A binder for this site on 8-oxo-dGTP diphosphatase has to satisfy a chemically mixed surface. Loops present aromatic rings, prolines and glutamates, while the neighboring strands carry tyrosines and positively charged side chains. The problem is to cover the nonpolar groups while giving nearby charges and hydroxyls suitable partners. All structures here are computed, and every gain, loss or lack of change is likewise an estimate from calculation, with nothing measured.

The target sequence is: MKVVAAAILINDGKIFIAKRKLFAEGPEKWEFPNGKMQLGETPEQCLQRAMQEEFRMNIHIGDLYGESSYEYGQGSIKLMAFRVNWEGGDIISSSHDDFKWVDIADLRSFYFAPADMPIVEKLIKEGNGN

The starting binder is: SSLSPSERLFLIELYLKNVLYPRYRRAKRAAAAASSSSSSAARRGEAAAYQYAFEINDAEELYKEVLEEEEEEEEQ

Predicted starting complex, target first:
């Protein structure tokens, strides 16, 4: 089983999402920025590392927002989504094709990885009144 | 099994590019076309696209996992 720490980063009422393609022919698949936990790493350490490596962002990690488990043919993913605050740094993506700040109400218009979908639904349900 | 990691990577990539990605695109286009004429046909097209999206995710995660296995073997 893989454990993945993901960032729920909301700034000025918009949430940060990123896009990655494995192959150019594939669908555009959006995700919350994340990292795969390494041996001996806490979820917080994992997310700090991933956000700095992939986006050059300094963040403060807050509460666990939600969890999702997804089984695929040969394994499973446990996604742990943490609220984070952006503390500084210019966004420079080194591994994603694109990123966006989007209104939570518009999240359903994006194709998300299945493991992210329970978190997306939770955000939409809780985000009514933005 | 007799397949090397590079052979597995090749087969997964071939399956994605020649089977799953085209099926997903066709389902999405069919759903869009049906939405102008029938809501039930549009929902069935979206359900098919959604199923292919799950199959794509599974195959892509498998690809990444086999790639990680190959990298670990090279480091040994």
């Amino acid at each position: 089983m893989k454990v993945v720490a993901a960032a729920i980063l909301i700034n000025d009422g918009k949430i940060f999402i990123a896009k990655r393609k494995l192959f150019a022919e594939g669908p555009e698949k959006w995700e919350f920025p994340n990292g795969k936990m390494q041996l001996g790493e806490t979820p917080e350490q994992c997310l700090q590392r991933a956000m700095q490596e992939e986006f050059r962002m300094n963040i403060h990690i807050g509460d666990l927002y939600g969890e999702s488990s997804y089984e695929y043919g040969q394994g499973s993913i446990k996604l742990m989504a943490f609220r984070v605050n952006w503390e500084g740094g210019d966004i420079i993506s080194s591994s994603h094709d694109d990123f966006k700040w989007v209104d939570i109400a518009d999240l359903r218009s994006f194709y998300f990885a299945p493991a992210d979908m329970p978190i997306v639904e939770k955000l939409i349900k809780e985000g009514n009144g933005n | 099994s007799s397949l090397s990691p590079s052979e597995r990577l090749f087969l997964i990539e071939l399956y994605l590019k020649n089977v799953l990605y085209p099926r997903y695109r066709r389902a999405k286009r069919a759903a869009a076309a049906a939405s102008s004429s029938s809501s039930s046909a549009a929902r069935r097209g979206e359900a098919a696209a959604y199923q292919y999206a799950f199959e794509i995710n599974d195959a892509e995660e498998l690809y990444k996992e086999v790639l990680e296995e190959e990298e670990e073997e090279e480091e040994q």

The binder uses two helices. Helix 1 lies along the target loop from Phe23 to Pro27. Helix 2 touches that loop too, and also reaches the target's Lys29, Tyr70, Tyr72, Tyr111 and Pro114. Substitutions are always in the binder, and each variant is made from and compared with the baseline, the best design up to that point.

Tyr63Arg, in helix 2, is predicted to impair binding severely. The tyrosine rests against the target's Leu22 and Phe23, whereas the arginine variant cannot be placed on the target with confidence. A flexible, charged side chain is probably a poor replacement for a ring on this nonpolar patch.

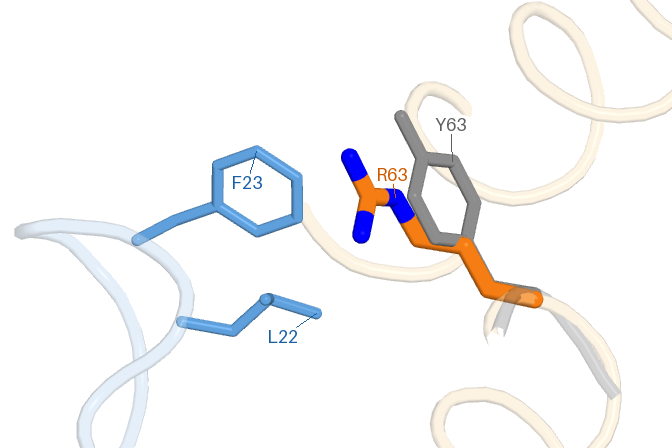
Tyr63Arg is shown beside the target's Leu22 and Phe23, with the old side chain in gray, the new one in orange and target residues in blue. Here and below, any dashes link polar atoms that lie close in one sampled model; the discussion ignores those that don't recur across predictions.

Lys17Arg/Ala53Val/Glu65Pro gives a large predicted loss. In the baseline, Lys17 of helix 1 lies against the target's Phe23 and forms a salt bridge with its Glu25. In helix 2, Ala53 contacts the target's Tyr111, and Glu65 touches its Lys2 and hydrogen-bonds to its Tyr72. The variant has no reliable binding geometry to inspect. Proline is a suspect because it lacks the backbone NH that a helix needs, but the three effects cannot be separated.

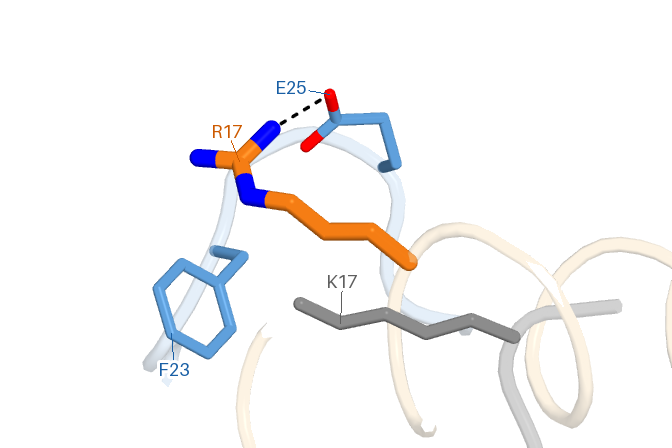
Lys17Arg is drawn with the target's Phe23 and Glu25.

With Lys64Glu, in helix 2, predicted affinity increases. The lysine sits close to the target's Lys29, positive beside positive, while the glutamate forms a salt bridge with the target's Arg20. The likely benefit is that an attraction replaces a repulsion. This variant becomes the baseline.

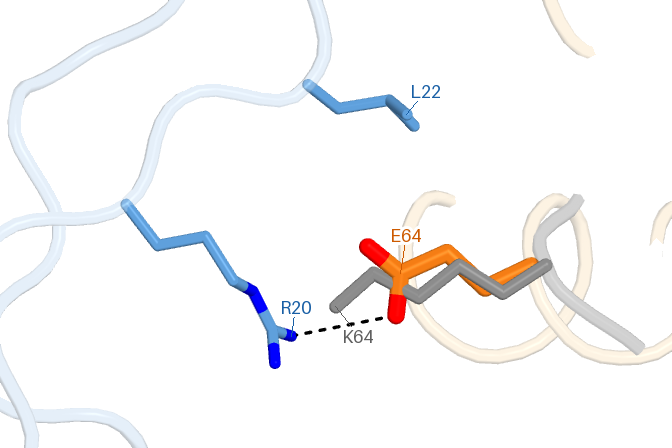
Lys64Glu appears with the target's Arg20 and Leu22.

Leu16Phe/Glu60Pro/Leu62Met is computed to be strongly unfavorable. Leu16 in helix 1 normally meets the target's Phe23. In helix 2, Glu60 lies on the target's Leu22 and pairs with its Lys29, while Leu62 only grazes its Tyr72 and Gln74. The variant's placement is uncertain. Trading a salt bridge for a proline within a helix could explain this, although the bulkier residue at position 16 may contribute.

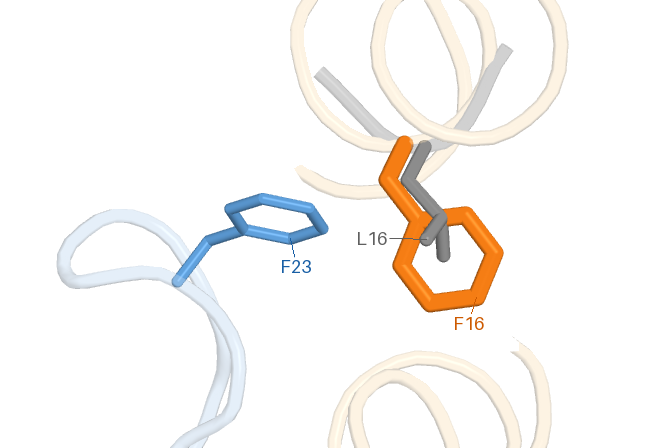
Leu16Phe is shown near the target's Phe23, with the variant laid onto the earlier design's pose.

Glu13Arg, in helix 1, is predicted to be harmful. Both side chains contact the target's Phe23, but in the variant the binder's Lys17, one turn along, loses its own contact with that ring. The arginine may disturb this like-charged neighbor, a reminder to look beyond the substituted residue.

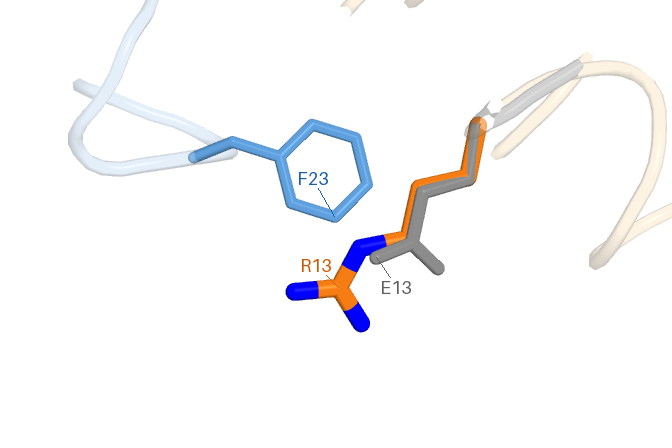
Glu13Arg is drawn against the target's Phe23.

For Glu13Ser/Asn57Asp/Glu64Asp, predicted affinity decreases. Ser13 still touches the target's Phe23. In helix 2, Asn57 hydrogen-bonds to the target's Lys29 and contacts its Pro114; aspartate makes a salt bridge with Lys29 but leaves the proline. The shorter Asp64 loses the target's Arg20 and only brushes Leu22. Elsewhere, the binder's Tyr50 and Phe54 gain packing, but its hydrogen bonds to the target's Tyr70 and Tyr111 disappear. A new salt bridge does not guarantee a net gain, though no single substitution can be blamed here.

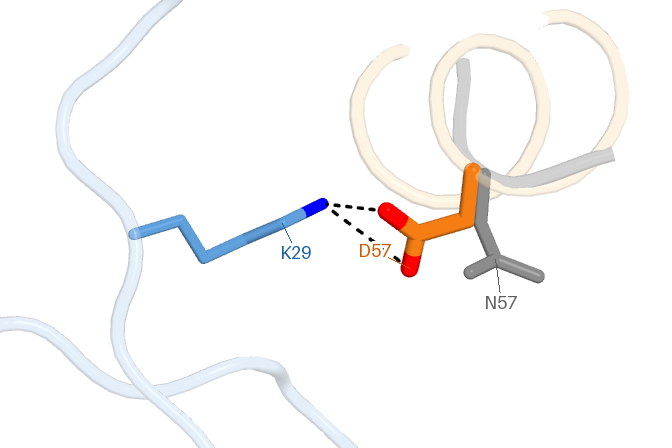
Asn57Asp is shown with the target's Lys29, with the old binder laid onto the new pose.

Leu16Lys brings a large predicted loss. The leucine packs against the target's Phe23, and with lysine no dependable arrangement of the complex emerges. Placing a charge against the ring is plausibly costly. Since the earlier variant containing phenylalanine also fares badly, size and shape may matter here as well.

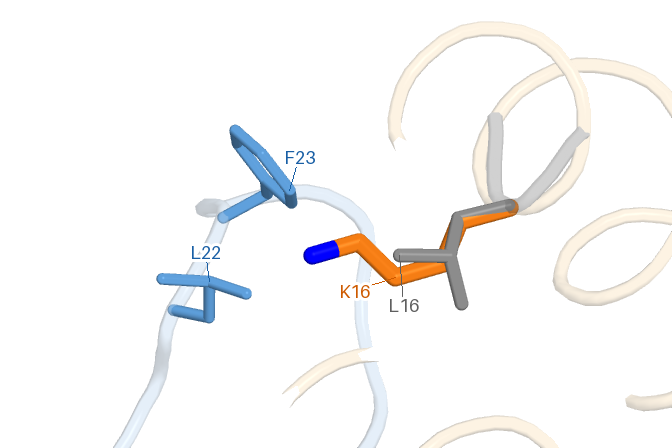
Leu16Lys appears beside the target's Leu22 and Phe23, with the variant laid onto the earlier design's pose.

Asn57Thr is computed to be unfavorable. Threonine keeps the contact with the target's Pro114 but gives up the hydrogen bond to its Lys29, and the binder's Glu65 loses its hydrogen bond to the target's Tyr72. Asparagine seems to have the reach and polarity to serve both lysine and proline, which neither threonine nor aspartate does in these models.

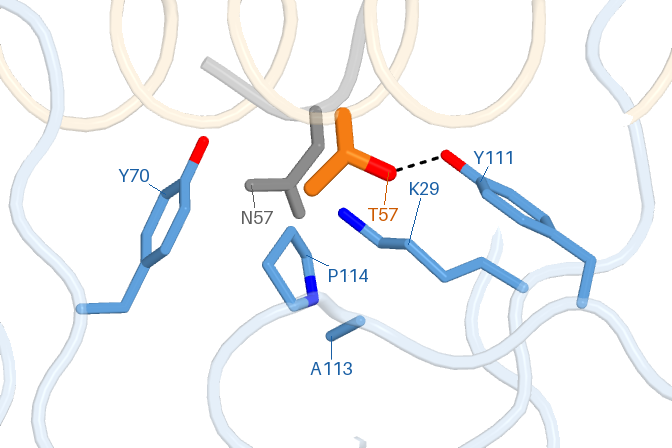
Asn57Thr is drawn among the target's Lys29, Tyr70, Tyr111, Ala113 and Pro114.

Lys17Arg on its own is predicted to impair binding. Arginine preserves the salt bridge to the target's Glu25 and the contact with Phe23, but no longer packs against Glu25. Its broad, flat end may fit less closely than lysine does, so conserving charge is apparently insufficient.

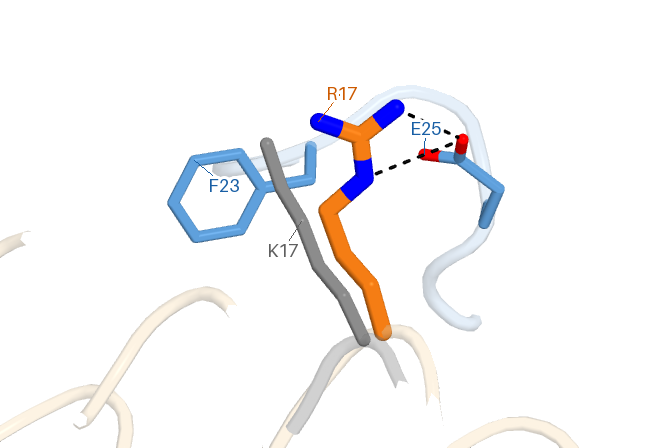
Lys17Arg is seen alongside the target's Phe23 and Glu25.

With Ala53Tyr, predicted affinity decreases sharply. Alanine touches the target's Tyr111 and hydrogen-bonds to it through the backbone. Tyrosine contacts the target's Lys29, Tyr111, Ala113 and Pro114, and hydrogen-bonds to the backbone of Ala113. However, the binder shifts. Its Tyr24 and Tyr50 reach the target's Tyr111, while Asn57 leaves the target's Pro114, Asp58 loses its hydrogen bond to Tyr70, and Glu61 comes off Tyr72. The local gains seem to cost the rest of helix 2 its fit.

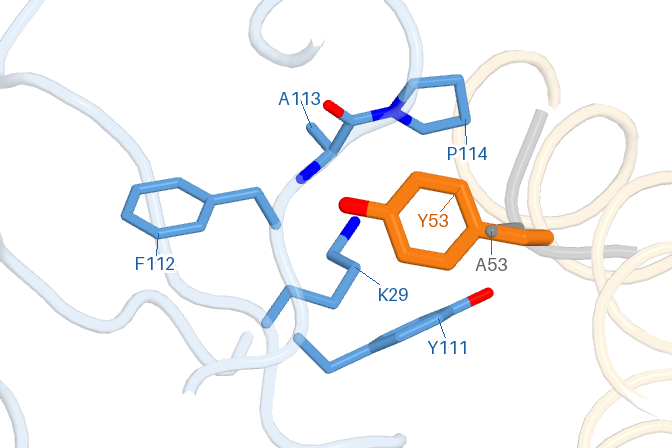
Ala53Tyr is shown with the target's Lys29, Tyr111, Phe112, Ala113 and Pro114, with the old binder laid onto the new pose.

Asn57Val/Glu61Lys/Leu62Met is predicted to be very harmful. Valine retains the target's Pro114 but cannot hydrogen-bond to Lys29. Glu61, in helix 2, forms salt bridges with the target's Lys2 and Arg20, whereas lysine keeps only the packing on Tyr72. Met62 has no consistent partner. Reversing a charge in this positive region is a likely cause, although it is not tested alone.

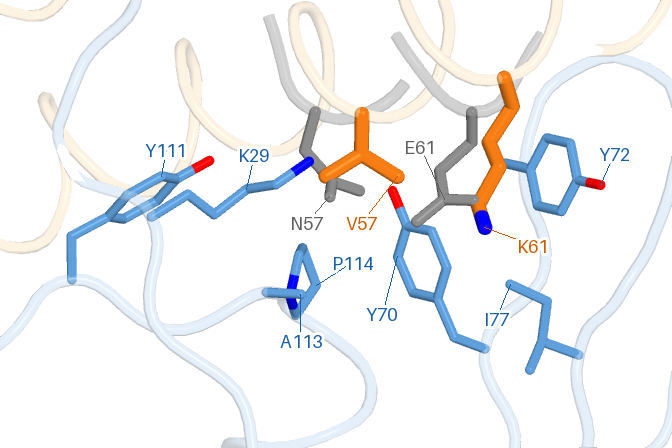
Asn57Val and Glu61Lys are drawn with the target's Lys29, Tyr70, Tyr72, Ile77, Tyr111, Ala113 and Pro114.

Lys17Arg/Glu60Leu/Leu62Met produces a large predicted loss. The complex is too uncertain for new contacts to be read. Lys17Arg is already unfavorable alone, and Leu60 cannot reproduce the glutamate's salt bridge to the target's Lys29. Both variants that remove Glu60 fare badly, which suggests that its charge matters, but both also contain Leu62Met and another substitution.

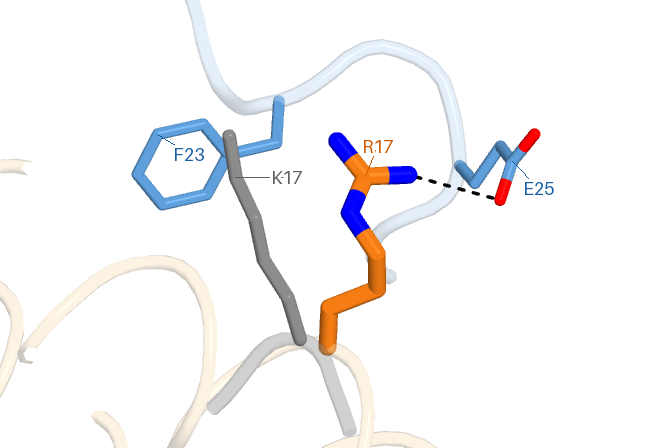
Lys17Arg is pictured with the target's Phe23 and Glu25.

Asp58Pro, in helix 2, is computed to be unfavorable. Proline still touches the target's Tyr72 but loses the aspartate's hydrogen bond to Tyr70. The binder's Ala53 and Phe54 also leave the target's Tyr111 and Tyr70, respectively, while its Tyr52 reaches Pro27 and Lys29. These changes suggest that the helix is disturbed beyond the missing bond.

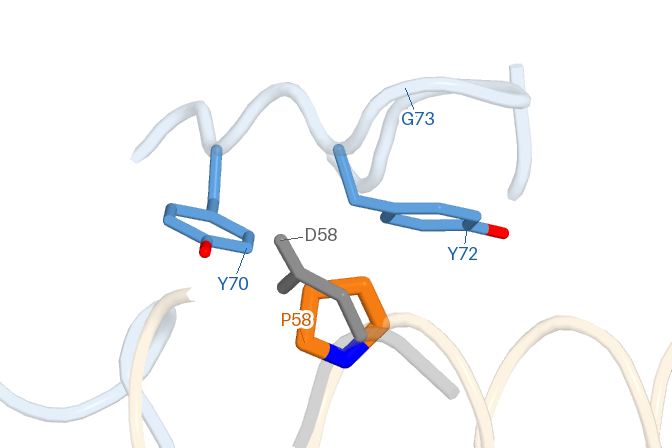
Asp58Pro appears near the target's Tyr70, Tyr72 and Gly73.

Ala53Phe is predicted to improve binding. Alanine's backbone hydrogen bond to the target's Tyr111 goes, but the new ring packs among the target's Pro27, Lys29, Tyr111 and Phe112. The binder's Tyr24 and Tyr50 also close on Tyr111, and its Glu46 hydrogen-bonds to it. Tyrosine at position 53 differs only by a hydroxyl, so that group, with its extra length and need for a partner, probably accounts for the earlier displacement. The phenylalanine variant is the new baseline.

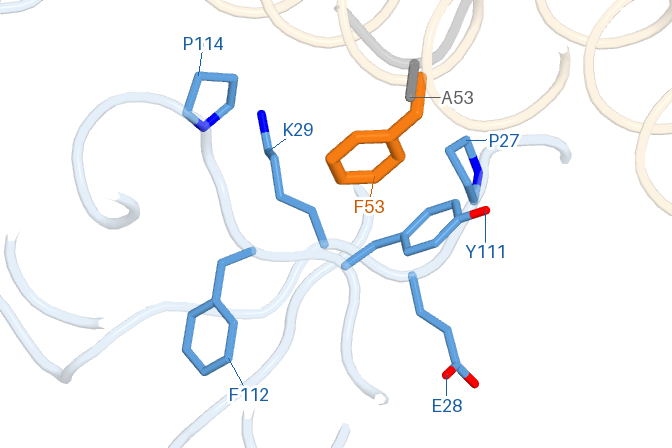
Ala53Phe is drawn among the target's Pro27, Glu28, Lys29, Tyr111, Phe112 and Pro114.

Tyr24Phe/Phe54Leu/Glu65Asp gives a predicted gain. In helix 1, Phe24 keeps the tyrosine's contacts with the target's Pro27 and Tyr111. In helix 2, Leu54 retains the target's Pro114 but releases Tyr70. Glu65 has only marginal contact with the target's Tyr72 and Gly75 in this baseline, whereas Asp65 pairs with Lys2 and both packs against and hydrogen-bonds to Tyr72. The binder's Lys28 also gains a hydrogen bond to the target's Tyr111, and its Glu61 a salt bridge to Lys29. The shorter acid may be better positioned, but the credit belongs to the set, and all three substitutions are carried forward.

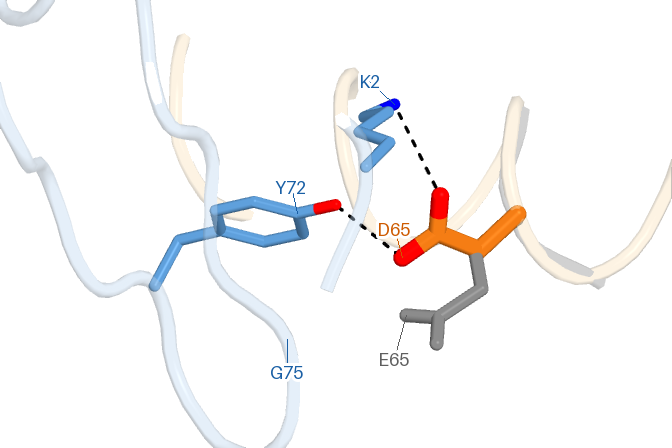
Glu65Asp is shown with the target's Lys2, Tyr72 and Gly75.

Ala27Ser, in helix 1, leaves predicted affinity essentially unchanged. Neither residue makes lasting contact with the target, so the added hydroxyl presumably has little to offer. The baseline keeps alanine.

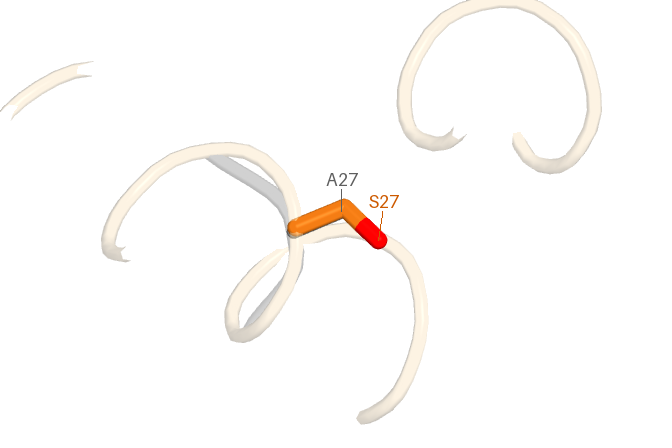
Ala27Ser is shown with no target residue close enough to draw.

Ser6Arg, near the start of helix 1, is predicted to be harmless. Neither side chain engages the target, which probably explains why a bulky charge is tolerated. With no advantage, it is not retained.

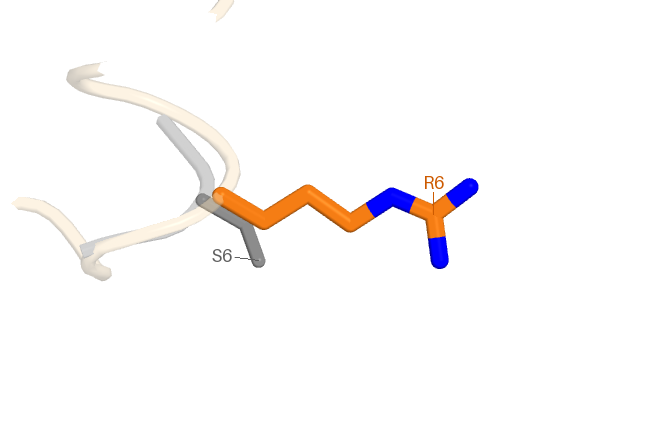
Ser6Arg is pictured without target residues, as none lies near enough.

Phe53Ala is predicted to impair binding. The ring's packing with the target's Pro27, Lys29, Tyr111 and Phe112 vanishes, alanine finds no steady partner, and the binder's Glu61 loses its salt bridge to Lys29. This reversal supports the view that the ring still contributes in its altered surroundings, and phenylalanine stays.

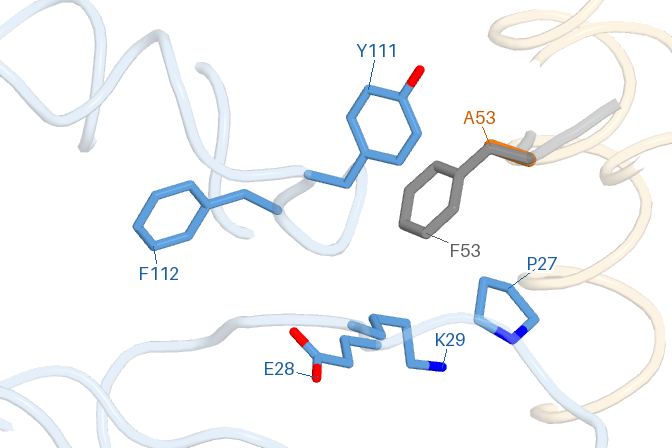
Phe53Ala is drawn with the target's Pro27, Glu28, Lys29, Tyr111 and Phe112.

The best design overall carries Tyr24Phe/Ala53Phe/Phe54Leu/Lys64Glu/Glu65Asp. Its interface is modelled with confidence, and its predicted binding is much better than that of the starting binder.

Its sequence is: SSLSPSERLFLIELYLKNVLYPRFRRAKRAAAAASSSSSSAARRGEAAAYQYFLEINDAEELYEDVLEEEEEEEEQ

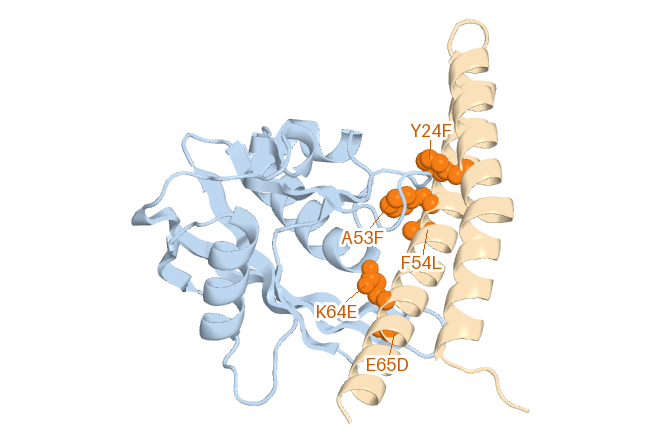
The whole final complex shows the target in pale blue and the binder in pale orange, with side chains that differ from the start as orange spheres.

The predictions favor a binder that covers the target's loops with closely fitting nonpolar groups. Around the target's Leu22 and Phe23, they favor the binder's Leu16 and Tyr63, with Lys17 also pairing with the target's Glu25. Between the target's Pro27 and Tyr111, they favor phenylalanine at binder position 53, flanked in the best design by Phe24 and Tyr50.

Toward the target's Lys2, Arg20, Lys29 and Lys36, the predictions favor an acidic helix face, supplied by the binder's Glu60, Glu61, Asp65 and Glu68. Glutamate is also preferred to lysine at position 64, although it has no steady contact in the final model, so part of its value may lie in removing a repulsion. The binder's Asn57 and Asp58 provide suitably placed hydrogen bonds to the target's Lys29 and Tyr70.

The models argue against positive charges at positions 16 and 63 or on the acidic face, arginine at 13 or 17, tyrosine at 53, and proline within helix 2. Positions 6 and 27 appear tolerant, but the substitutions tried there offer no predicted gain.